# Antibody Fv against Pedobacter acyl carrier protein: interface changes

The surface covered by the binder runs along one helix of the target and onto the loops and helix beside it. In the starting model, the target's Phe38 and Leu41, both on the helix, offered a greasy patch, with the acidic Asp36 in the loop just before it. Leu29 and Ile55, in loops, and Glu57 and Ile60, on another helix, completed the area. The target is an acyl carrier protein from Pedobacter, one of a family of small proteins that carry growing acyl chains during fatty acid synthesis.

The binder is an antibody Fv. VH Phe33 and Leu52 lay against the helix patch, VH Tyr57 against Ile55, and VH Ser101 and Asp103 met Asp36. VL contributed Ile91, Ile93 and Leu94 from its third loop. Structures and binding outcomes alike are a prediction model's reasonable guesses, and nothing here was measured.

Residues are numbered sequentially along each chain. Each candidate was built on the best design so far and compared with it.

Target sequence: MNINQSEVLQIIATALECEPASLNLDSALGQHYNWDSFGHLSIMVALENKYNIEISEENIVKLQSVNDILNFISSQ

Starting design: VH: QVQLQQSGDDLVKPGASVKLSCKASGYSYNWKFLDWIKQRPGQGLEWIGRILAGANYAYYNEIFKGKATLTVDISSSTAYIQLSSLSSEDSAVYFCARLASADGDKSYWGQGTSVTVSS VL: DIQMTQSPASLSASVGETVTITCRTSGDKLSDLAWYQQKQGKSPQLLVYNTDKLADGVPSRFSGSGSVTQYTLKISSLQPEDFGNYYCQHIGILWVTFGGGTKVEIK

Modelled complex:
């Protein structure tokens, strides 16, 4: 398993207060049980703390799935 | 039991500023965010903005940019709204709220603070 | 960028009647629409969240429905305590939008 992927899934699961096993690459805002607008903003705070990803309107809007987040972190 | 207790009503002069508070209690307050809402007499609800307490990041309805400033003091579990350059159009009841979410079955509203701007 | 239209702006009904209030939106992939009741001089109180889920303690005569661009609050068998103002609320990724409100009056 990719260590980066496992770490990101754990961060997202903690932010959403859900089990990591409930998440996969296609998990997304509005498509996962706990991933509503409140959960999404919690994820953005966690990503800023861990990866220095800026909290901005652009990033909030474009980083809407596990796959989006992984691709963004990879491109840094 | 979660309660949002807002500061007392204010009578202020045009051109002044006022700072209203919203204290959370009865909850291990792990701030995600808090909203502020304006309601003029006899009118509907108007969203002012939202603050993400953990990031100390606020964003606003366009028409309140420059009018409202949202802050939070996490250690006292108190959120603030400052309203500047007050005019008669700012006379309203101001609510703080934890709004309902898709996964949340609860919302919490403060009792409202009435601000009256008069000469 | 969500536009919302709530209708009607007011209605008159008798106790025991069924009333329907509608919110139209420009659309969003989030079905995060809520309905609030507000009595004069009071804070709004949650009735329905996530389109069709009743908040705790809300009578079953209230029901929400809808999807995508049109959402409805239905009050079956209207009671005296149901008169007041009703608002829909949409939470998008960044924005919160309230409907213009519906005043429900006794006929």
């Amino acid at each position: 398993m990719n260590i980066n992927q496992s770490e990101v899934l754990q961060i997202i699961a903690t932010a959403l207060e859900c089990e990591p096993a409930s998440l996969n690459l296609d998990s997304a805002l509005g498509q996962h049980y706990n991933w509503d607008s409140f959960g999404h903003l919690s994820i953005m705070v966690a990503l800023e703390n861990k990866y220095n990803i800026e909290i901005s309107e652009e990033n909030i809007v474009k980083l809407q799935s596990v796959n989006d987040i992984l691709n963004f972190i990879s491109s840094q | 039991q979660v309660q949002l207790q807002q500061s007392g009503d204010d009578l202020v002069k045009p051109g002044a500023s006022v700072k209203l508070s919203c204290k959370a209690s009865g909850y291990s307050y792990n701030w995600k965010f808090l909203d502020w809402i304006k309601q003029r007499p006899g009118q509907g609800l108007e969203w002012i903005g939202r603050i993400l307490a953990g990031a100390n990041y606020a964003y606003y309805n366009e028409i309140f940019k420059g009018k409202a400033t949202l802050t939070v003091d996490i250690s006292s579990s108190t959120a603030y709204i400052q309203l500047s350059s007050l005019s008669s159009e700012d006379s309203a009841v101001y609510f703080c709220a934890r709004l309902a979410s898709a996964d949340g079955d609860k919302s919490y509203w403060g009792q409202g603070t009435s601000v009256t701007v008069s000469s | 960028d969500i536009q919302m239209t709530q209708s009607p702006a007011s209605l008159s009904a008798s106790v025991g009647e069924t009333v329907t209030i509608t919110c139209r939106t420009s659309g969003d992939k989030l079905s995060d629409l809520a309905w609030y009741q507000q009595k004069q001089g009071k804070s709004p109180q949650l009735l329905v969240y996530n389109t069709d889920k009743l908040a705790d303690g809300v009578p079953s005569r209230f029901s929400g429905s809808g999807s995508v661009t049109q959402y409805t609050l239905k009050i079956s068998s209207l009671q005296p305590e149901d008169f007041g103002n009703y608002y829909c609320q949409h939470i998008g990724i960044l924005w919160v939008t309230f409907g213009g409100g519906t005043k429900v009056e006794i006929k």

## 1. VH Ala100 to His

All told, the Ala100 to His variant was predicted to bind the target more weakly than the start, which remained the best design so far. Ala100 sits in the third VH loop, where its small side chain only grazed the target's Phe38. The model gave no reliable placement for the histidine, so its new contacts are unknown. A larger, more polar side chain may simply have suited this spot beside a greasy ring less well.

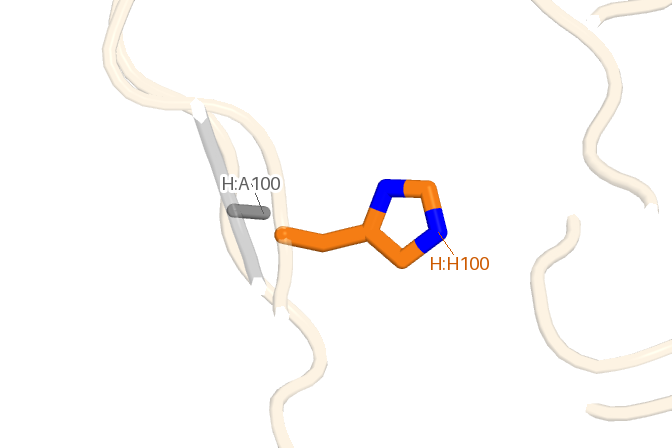
VH Ala100 to His in close-up, with the old side chain gray and the new one orange; no target residue, which would be blue, is close enough to be drawn. In every panel, a dashed line is a polar contact in that particular model; the discussion ignores those that don't recur across predictions.

## 2. VH Phe33 to Tyr

With Phe33 to Tyr on the binder, predicted affinity decreased relative to the best design so far, and the start was kept. Phe33, in the first VH loop, lay against the target's Phe38 and Leu41. Tyrosine keeps the aromatic ring but adds a polar hydroxyl, and its position was not modelled with confidence. The likely problem is that hydroxyl, which has little to gain among greasy side chains.

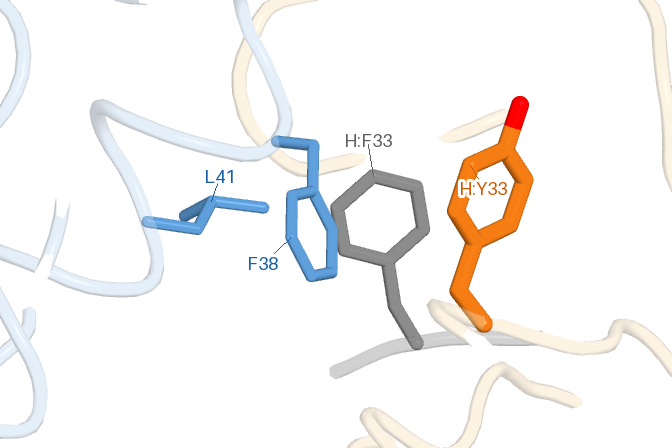
VH Phe33 to Tyr, with the target's Phe38 and Leu41.

## 3. VL Ile93 to Ser

When Ile93 to Ser was put into the binder, predicted affinity for the target fell, so the start stayed in place. Ile93, in the third VL loop, nestled against the target's Leu29 and Ile60. The model could not settle where the serine side chain would go. Serine is smaller and polar, so it probably could not replace the greasy contact that isoleucine made with two aliphatic residues.

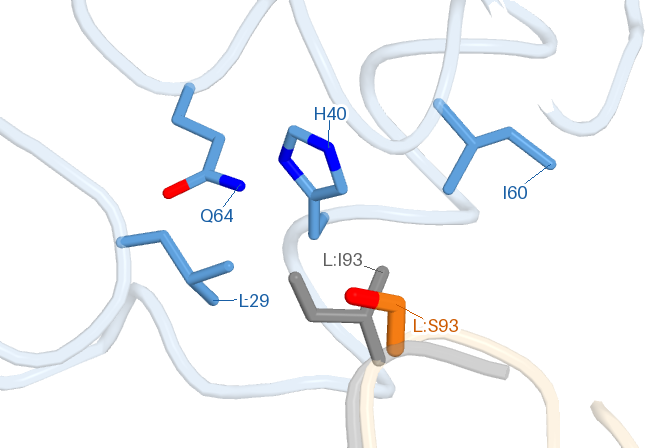
VL Ile93 to Ser, the variant laid onto the earlier design's pose, with the target's Leu29, His40, Ile60 and Gln64.

## 4. VH Ser101 to Ala

All told, the Ser101 to Ala variant was predicted to bind the target more weakly than the start, which was again retained. Ser101, in the third VH loop, hydrogen-bonded to the target's Asp36 and also touched Phe38. Alanine is nearly the same size but lacks the hydroxyl, so it cannot make that side-chain hydrogen bond. Its loss is the simplest explanation, though the variant's own pose was uncertain.

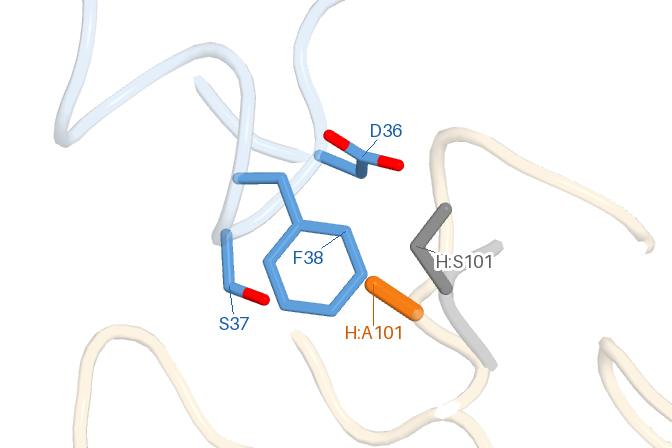
VH Ser101 to Ala, the variant laid onto the earlier design's pose, with the target's Asp36, Ser37 and Phe38.

## 5. VH Gly54 to Glu

With Gly54 to Glu on the binder, predicted affinity increased relative to the start, and this candidate became the best design so far. Gly54, in the second VH loop, had no lasting contact with the target. The new glutamate came only marginally within reach of Val45 on the target's helix. That slight contact between an acidic and a greasy side chain does not explain the gain, and its cause remains open.

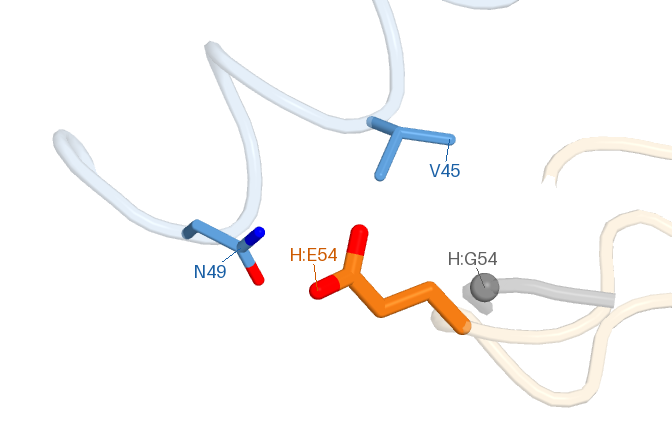
VH Gly54 to Glu, with the target's Val45 and Asn49.

## 6. VL Leu30 to Asp

When Leu30 to Asp was put into the binder, predicted affinity for the target fell by a large margin. The design carrying VH Glu54 was kept. Leu30, in the first VL loop, rested against the target's Leu29, one greasy side chain on another. No dependable pose emerged for the aspartate. A charged side chain would be expected to fare poorly where leucine had been meeting leucine.

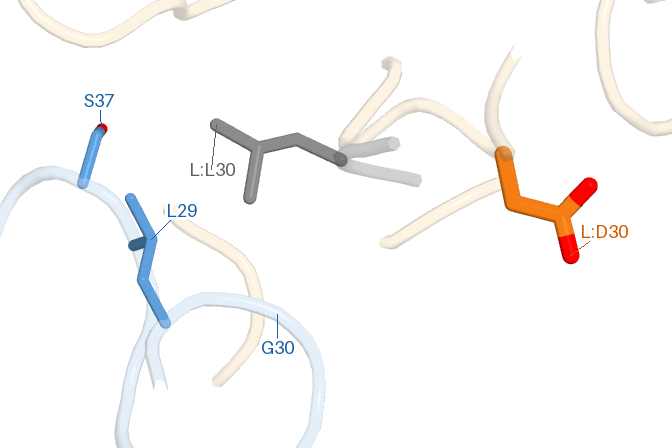
VL Leu30 to Asp, the variant laid onto the earlier design's pose, with the target's Leu29, Gly30 and Ser37.

## 7. VH Gly104 to Tyr

All told, the Gly104 to Tyr variant was predicted to bind the target more strongly, and it replaced the previous best. Gly104, in the third VH loop, had made no steady contact, and the tyrosine itself only just reached the target's Asp36. More changed next to it: VH Ser101 now hydrogen-bonded to Asp36, while VH Asp103 touched that residue and hydrogen-bonded to it through its backbone. The tyrosine may therefore have helped indirectly, by favoring a loop arrangement that meets Asp36.

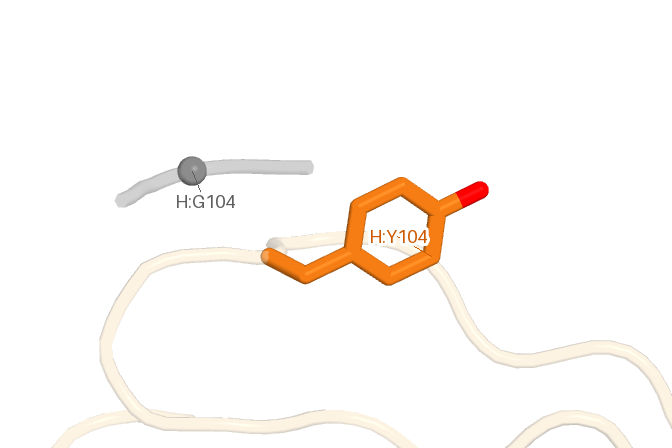
VH Gly104 to Tyr; no target residue is close enough to be drawn.

## 8. VH Tyr59 to Gln

With Tyr59 to Gln on the binder, predicted affinity decreased relative to the best design so far, which still carried VH Glu54 and Tyr104. Tyr59, in the second VH loop, had lain against the target's Glu57. The glutamine touched Leu41 instead, and the whole pose shifted. VH Tyr57 lost its hydrogen bond to the backbone of Glu57, while VL Asp32 gained one to Ser37. The new contacts apparently did not make up for those lost, perhaps because glutamine lacks tyrosine's broad ring.

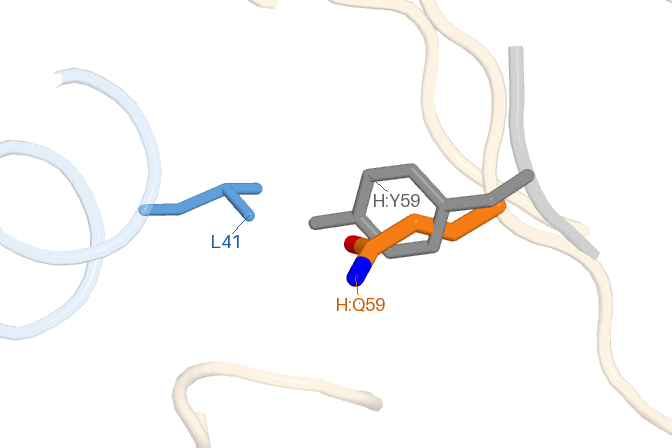
VH Tyr59 to Gln, the old binder laid onto the new pose, with the target's Leu41.

## 9. VH Leu52 to Trp

When Leu52 to Trp was put into the binder, predicted affinity for the target fell sharply, and the change was not carried forward. Leu52, in the second VH loop, sat against the target's Leu41. Tryptophan is also largely greasy, so loss of greasy character is an unlikely cause. Its much greater bulk is the more plausible one, although the model gave no trustworthy pose to confirm a poor fit.

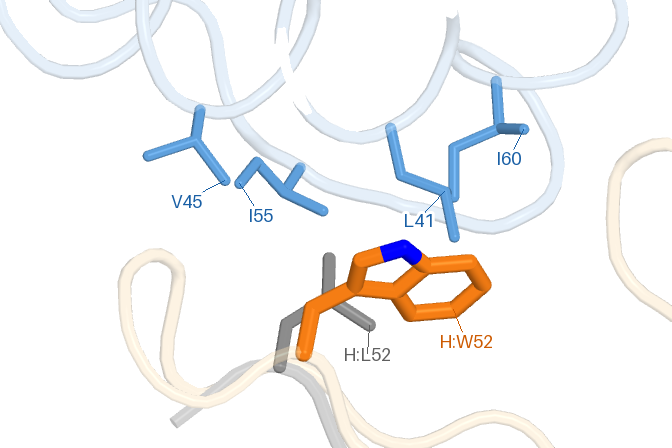
VH Leu52 to Trp, the variant laid onto the earlier design's pose, with the target's Leu41, Val45, Ile55 and Ile60.

## 10. VL Leu30 to Val

All told, the Leu30 to Val variant was predicted to bind the target more weakly, so leucine was retained. Leu30 had been in contact with the target's Leu29; the shorter valine made no steady contact at all. The neighboring VL Lys29 also lost its hydrogen bond to Gln64. VL Asp32 no longer sat near the like-charged Asp36, but that apparent relief was not enough. Valine is still greasy, so reach seems to matter here as well as polarity.

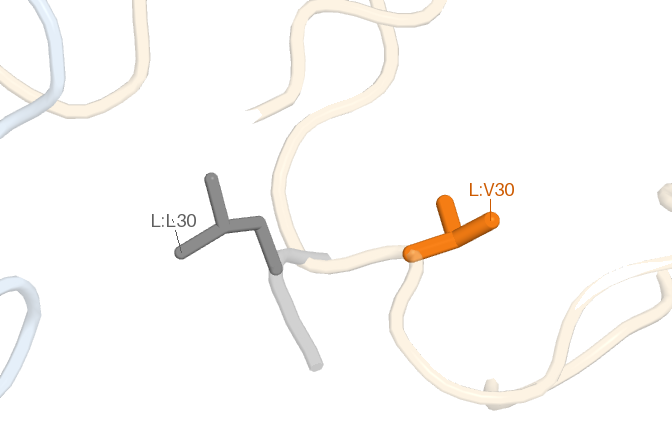
VL Leu30 to Val, the old binder laid onto the new pose; no target residue is close enough to be drawn.

## 11. VL Ile93 to Val

With Ile93 to Val on the binder, predicted affinity decreased relative to the best design so far, and isoleucine stayed. Both side chains touched the same target residues, Leu29, Ile60 and Val61. The list of contacts therefore does not account for the drop. Valine is one carbon smaller, so it may have filled the same greasy pocket less completely.

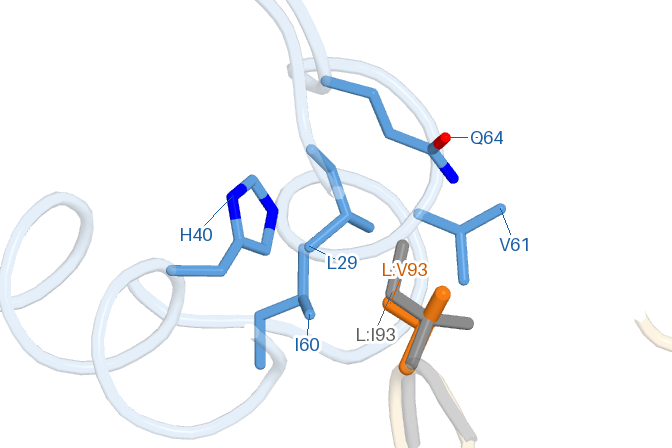
VL Ile93 to Val, with the target's Leu29, His40, Ile60, Val61 and Gln64.

## 12. VH Tyr57 to Trp

When Tyr57 to Trp was put into the binder, predicted affinity for the target fell by a wide margin, and the change was dropped. Tyr57, in the second VH loop, touched the target's Ile55 and Ser56 and hydrogen-bonded to the backbone of Glu57. Tryptophan spread over Leu41, Val45 and Ile55, but the pose moved. VH Lys65 lost its salt bridge with Glu57, and VH Arg50 and Tyr59 lost contacts too. The bulkier ring probably gained greasy contact at the expense of its surroundings.

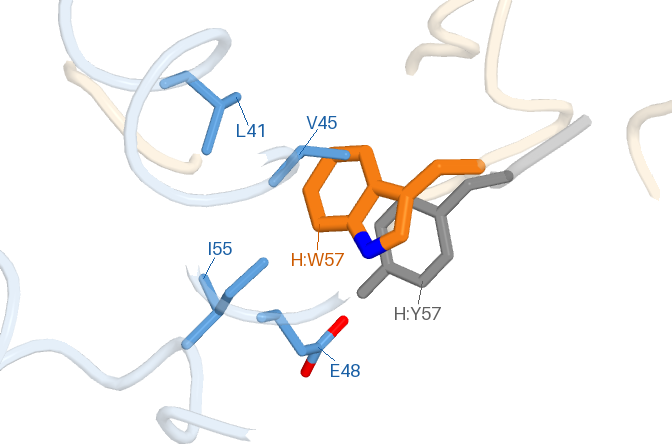
VH Tyr57 to Trp, the old binder laid onto the new pose, with the target's Leu41, Val45, Glu48 and Ile55.

## 13. VH Asp103 to Arg

All told, the Asp103 to Arg variant was predicted to bind the target more strongly, and it became the best design so far. Asp103, in the third VH loop, had touched the target's Asn34 and Asp36, with its negative charge close to that of Asp36. Arginine formed a salt bridge with Glu17, and its side chain hydrogen-bonded to the backbone of Ala15. It also touched Leu16, Asp36 and Gly39, and the backbone hydrogen bond to Asp36 remained. Replacing a negative charge with a positive one beside acidic residues is a likely reason for the gain.

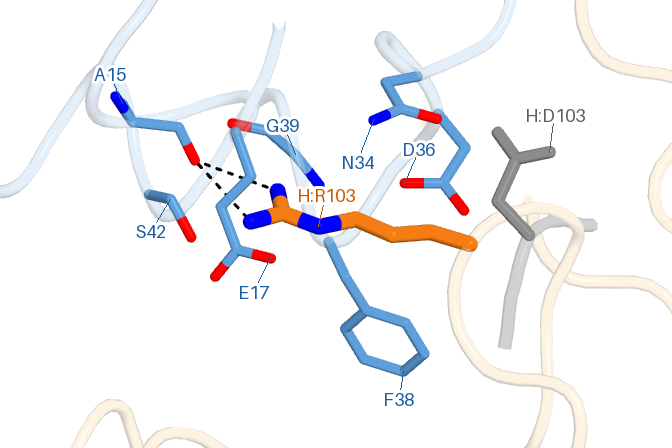
VH Asp103 to Arg, with the target's Ala15, Glu17, Asn34, Asp36, Phe38, Gly39 and Ser42.

## 14. VH Tyr57 to Glu

With Tyr57 to Glu on the binder, predicted affinity about matched the best design so far, so tyrosine was kept. The glutamate gave up tyrosine's contacts with Ile55 and Ser56 and its hydrogen bond to the backbone of Glu57, and it sat near the like-charged Glu48. Elsewhere, VH Leu52 and Ala55 reached Val45 and VH Tyr59 reached Leu41, while VH Phe33, Arg50 and Arg103 each lost a contact. These gains and losses may have roughly canceled out.

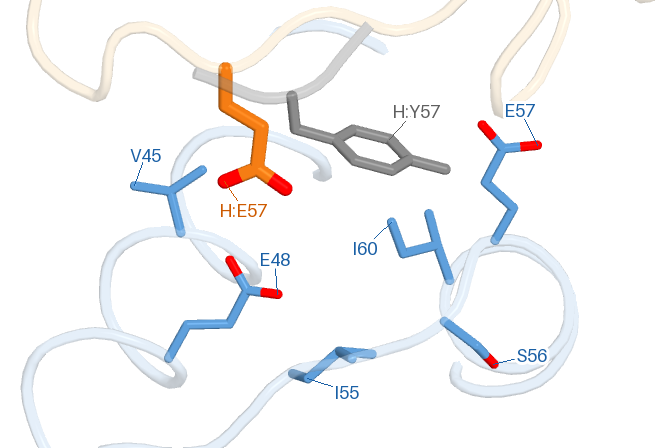
VH Tyr57 to Glu, with the target's Val45, Glu48, Ile55, Ser56, Glu57 and Ile60.

## 15. VH Leu99 to Phe

When Leu99 to Phe was put into the binder, predicted affinity for the target held about level, and the change was not adopted. Leu99, in the third VH loop, lay against the target's Phe38, and so did the phenylalanine. VH Arg103 gained contact with Phe38, while VH Phe33 lost Ser42 and VL Lys29 lost its hydrogen bond to the backbone of Leu29. Both side chains are greasy, which probably explains why the swap was tolerated.

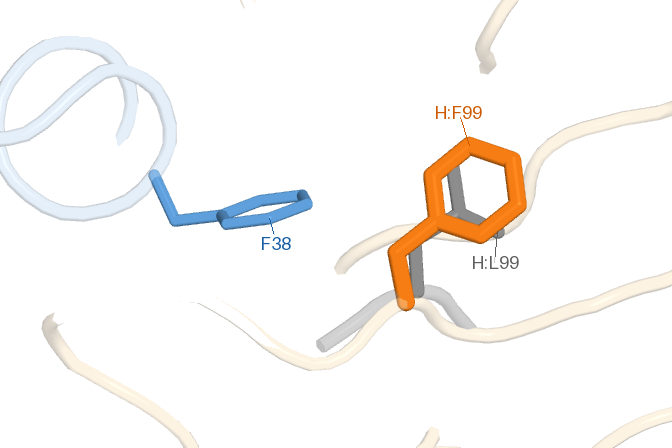
VH Leu99 to Phe, with the target's Phe38.

## 16. VL Asp32 to Gly

All told, the Asp32 to Gly variant was predicted to bind the target more weakly, and aspartate was retained. Asp32, in the first VL loop, sat close to the target's Asp36, a pairing of like charges that would normally be unfavorable. Glycine removed it and made no steady contact of its own. However, VL Lys29 lost its hydrogen bonds to Gln64 and to the backbone of Leu29, and VH Tyr59 lost Glu57. Those losses may outweigh the relief in charge.

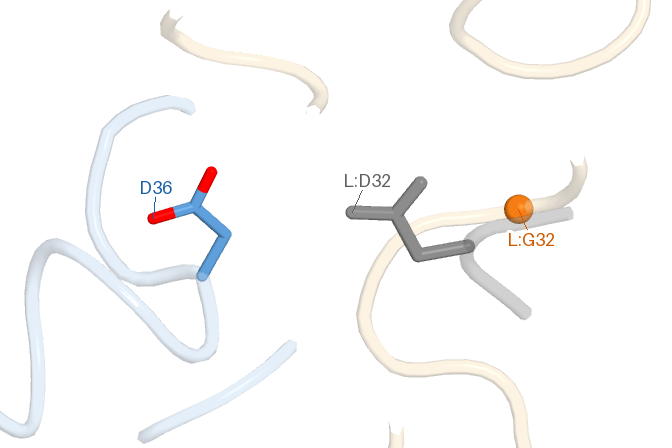
VL Asp32 to Gly, with the target's Asp36.

## Final design

The overall best was the candidate from section 13, which carries three VH changes from the start: Gly54 to Glu, Gly104 to Tyr and Asp103 to Arg. It was predicted to bind far more strongly than the start, and its interface was modelled with confidence.

Final design: VH: QVQLQQSGDDLVKPGASVKLSCKASGYSYNWKFLDWIKQRPGQGLEWIGRILAEANYAYYNEIFKGKATLTVDISSSTAYIQLSSLSSEDSAVYFCARLASARYDKSYWGQGTSVTVSS VL: DIQMTQSPASLSASVGETVTITCRTSGDKLSDLAWYQQKQGKSPQLLVYNTDKLADGVPSRFSGSGSVTQYTLKISSLQPEDFGNYYCQHIGILWVTFGGGTKVEIK

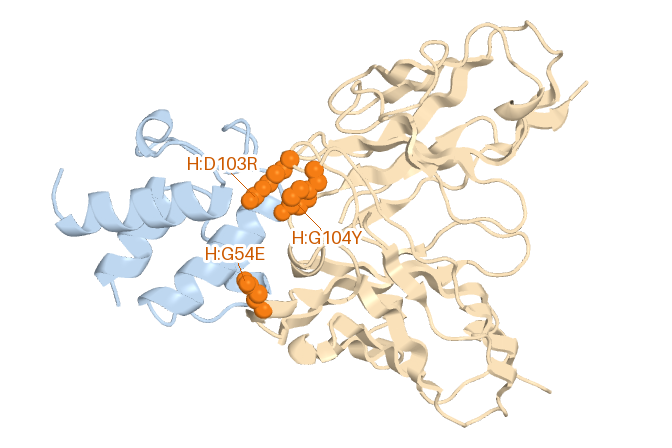
The whole final complex, with the target pale blue, the binder pale orange, and the side chains that differ from the start shown as orange spheres.

## What this target wants from a binder

The predictions favored a greasy core over the target's Phe38 and Leu41. VH Phe33 served it best as a plain aromatic ring, since even an added hydroxyl cost predicted affinity. VH Leu52 called for a moderate aliphatic side chain, not a tryptophan. VH 99 accepted either leucine or phenylalanine.

Around Asp36, the predictions favored a hydrogen-bonding side chain at VH 101 and a positive charge at VH 103, where arginine could also reach Glu17. Tyrosine at VH 104 helped, probably through its neighbors. Glutamate at VH 54 helped for reasons the contacts do not show.

On the VL side, positions 30 and 93 favored full-sized aliphatic side chains against Leu29 and Ile60. Trimming either to valine was predicted to hurt, as was a polar or charged replacement. VL Asp32 was better kept than cut to glycine, despite its awkward charge.

Tyrosine was the better choice at VH 59 over glutamine. VH 57 was less clear-cut: glutamate did about as well as tyrosine, but tryptophan did far worse. Overall, the predictions advise against polar groups in the greasy core, oversized rings in the second VH loop, and negative charge at VH 103.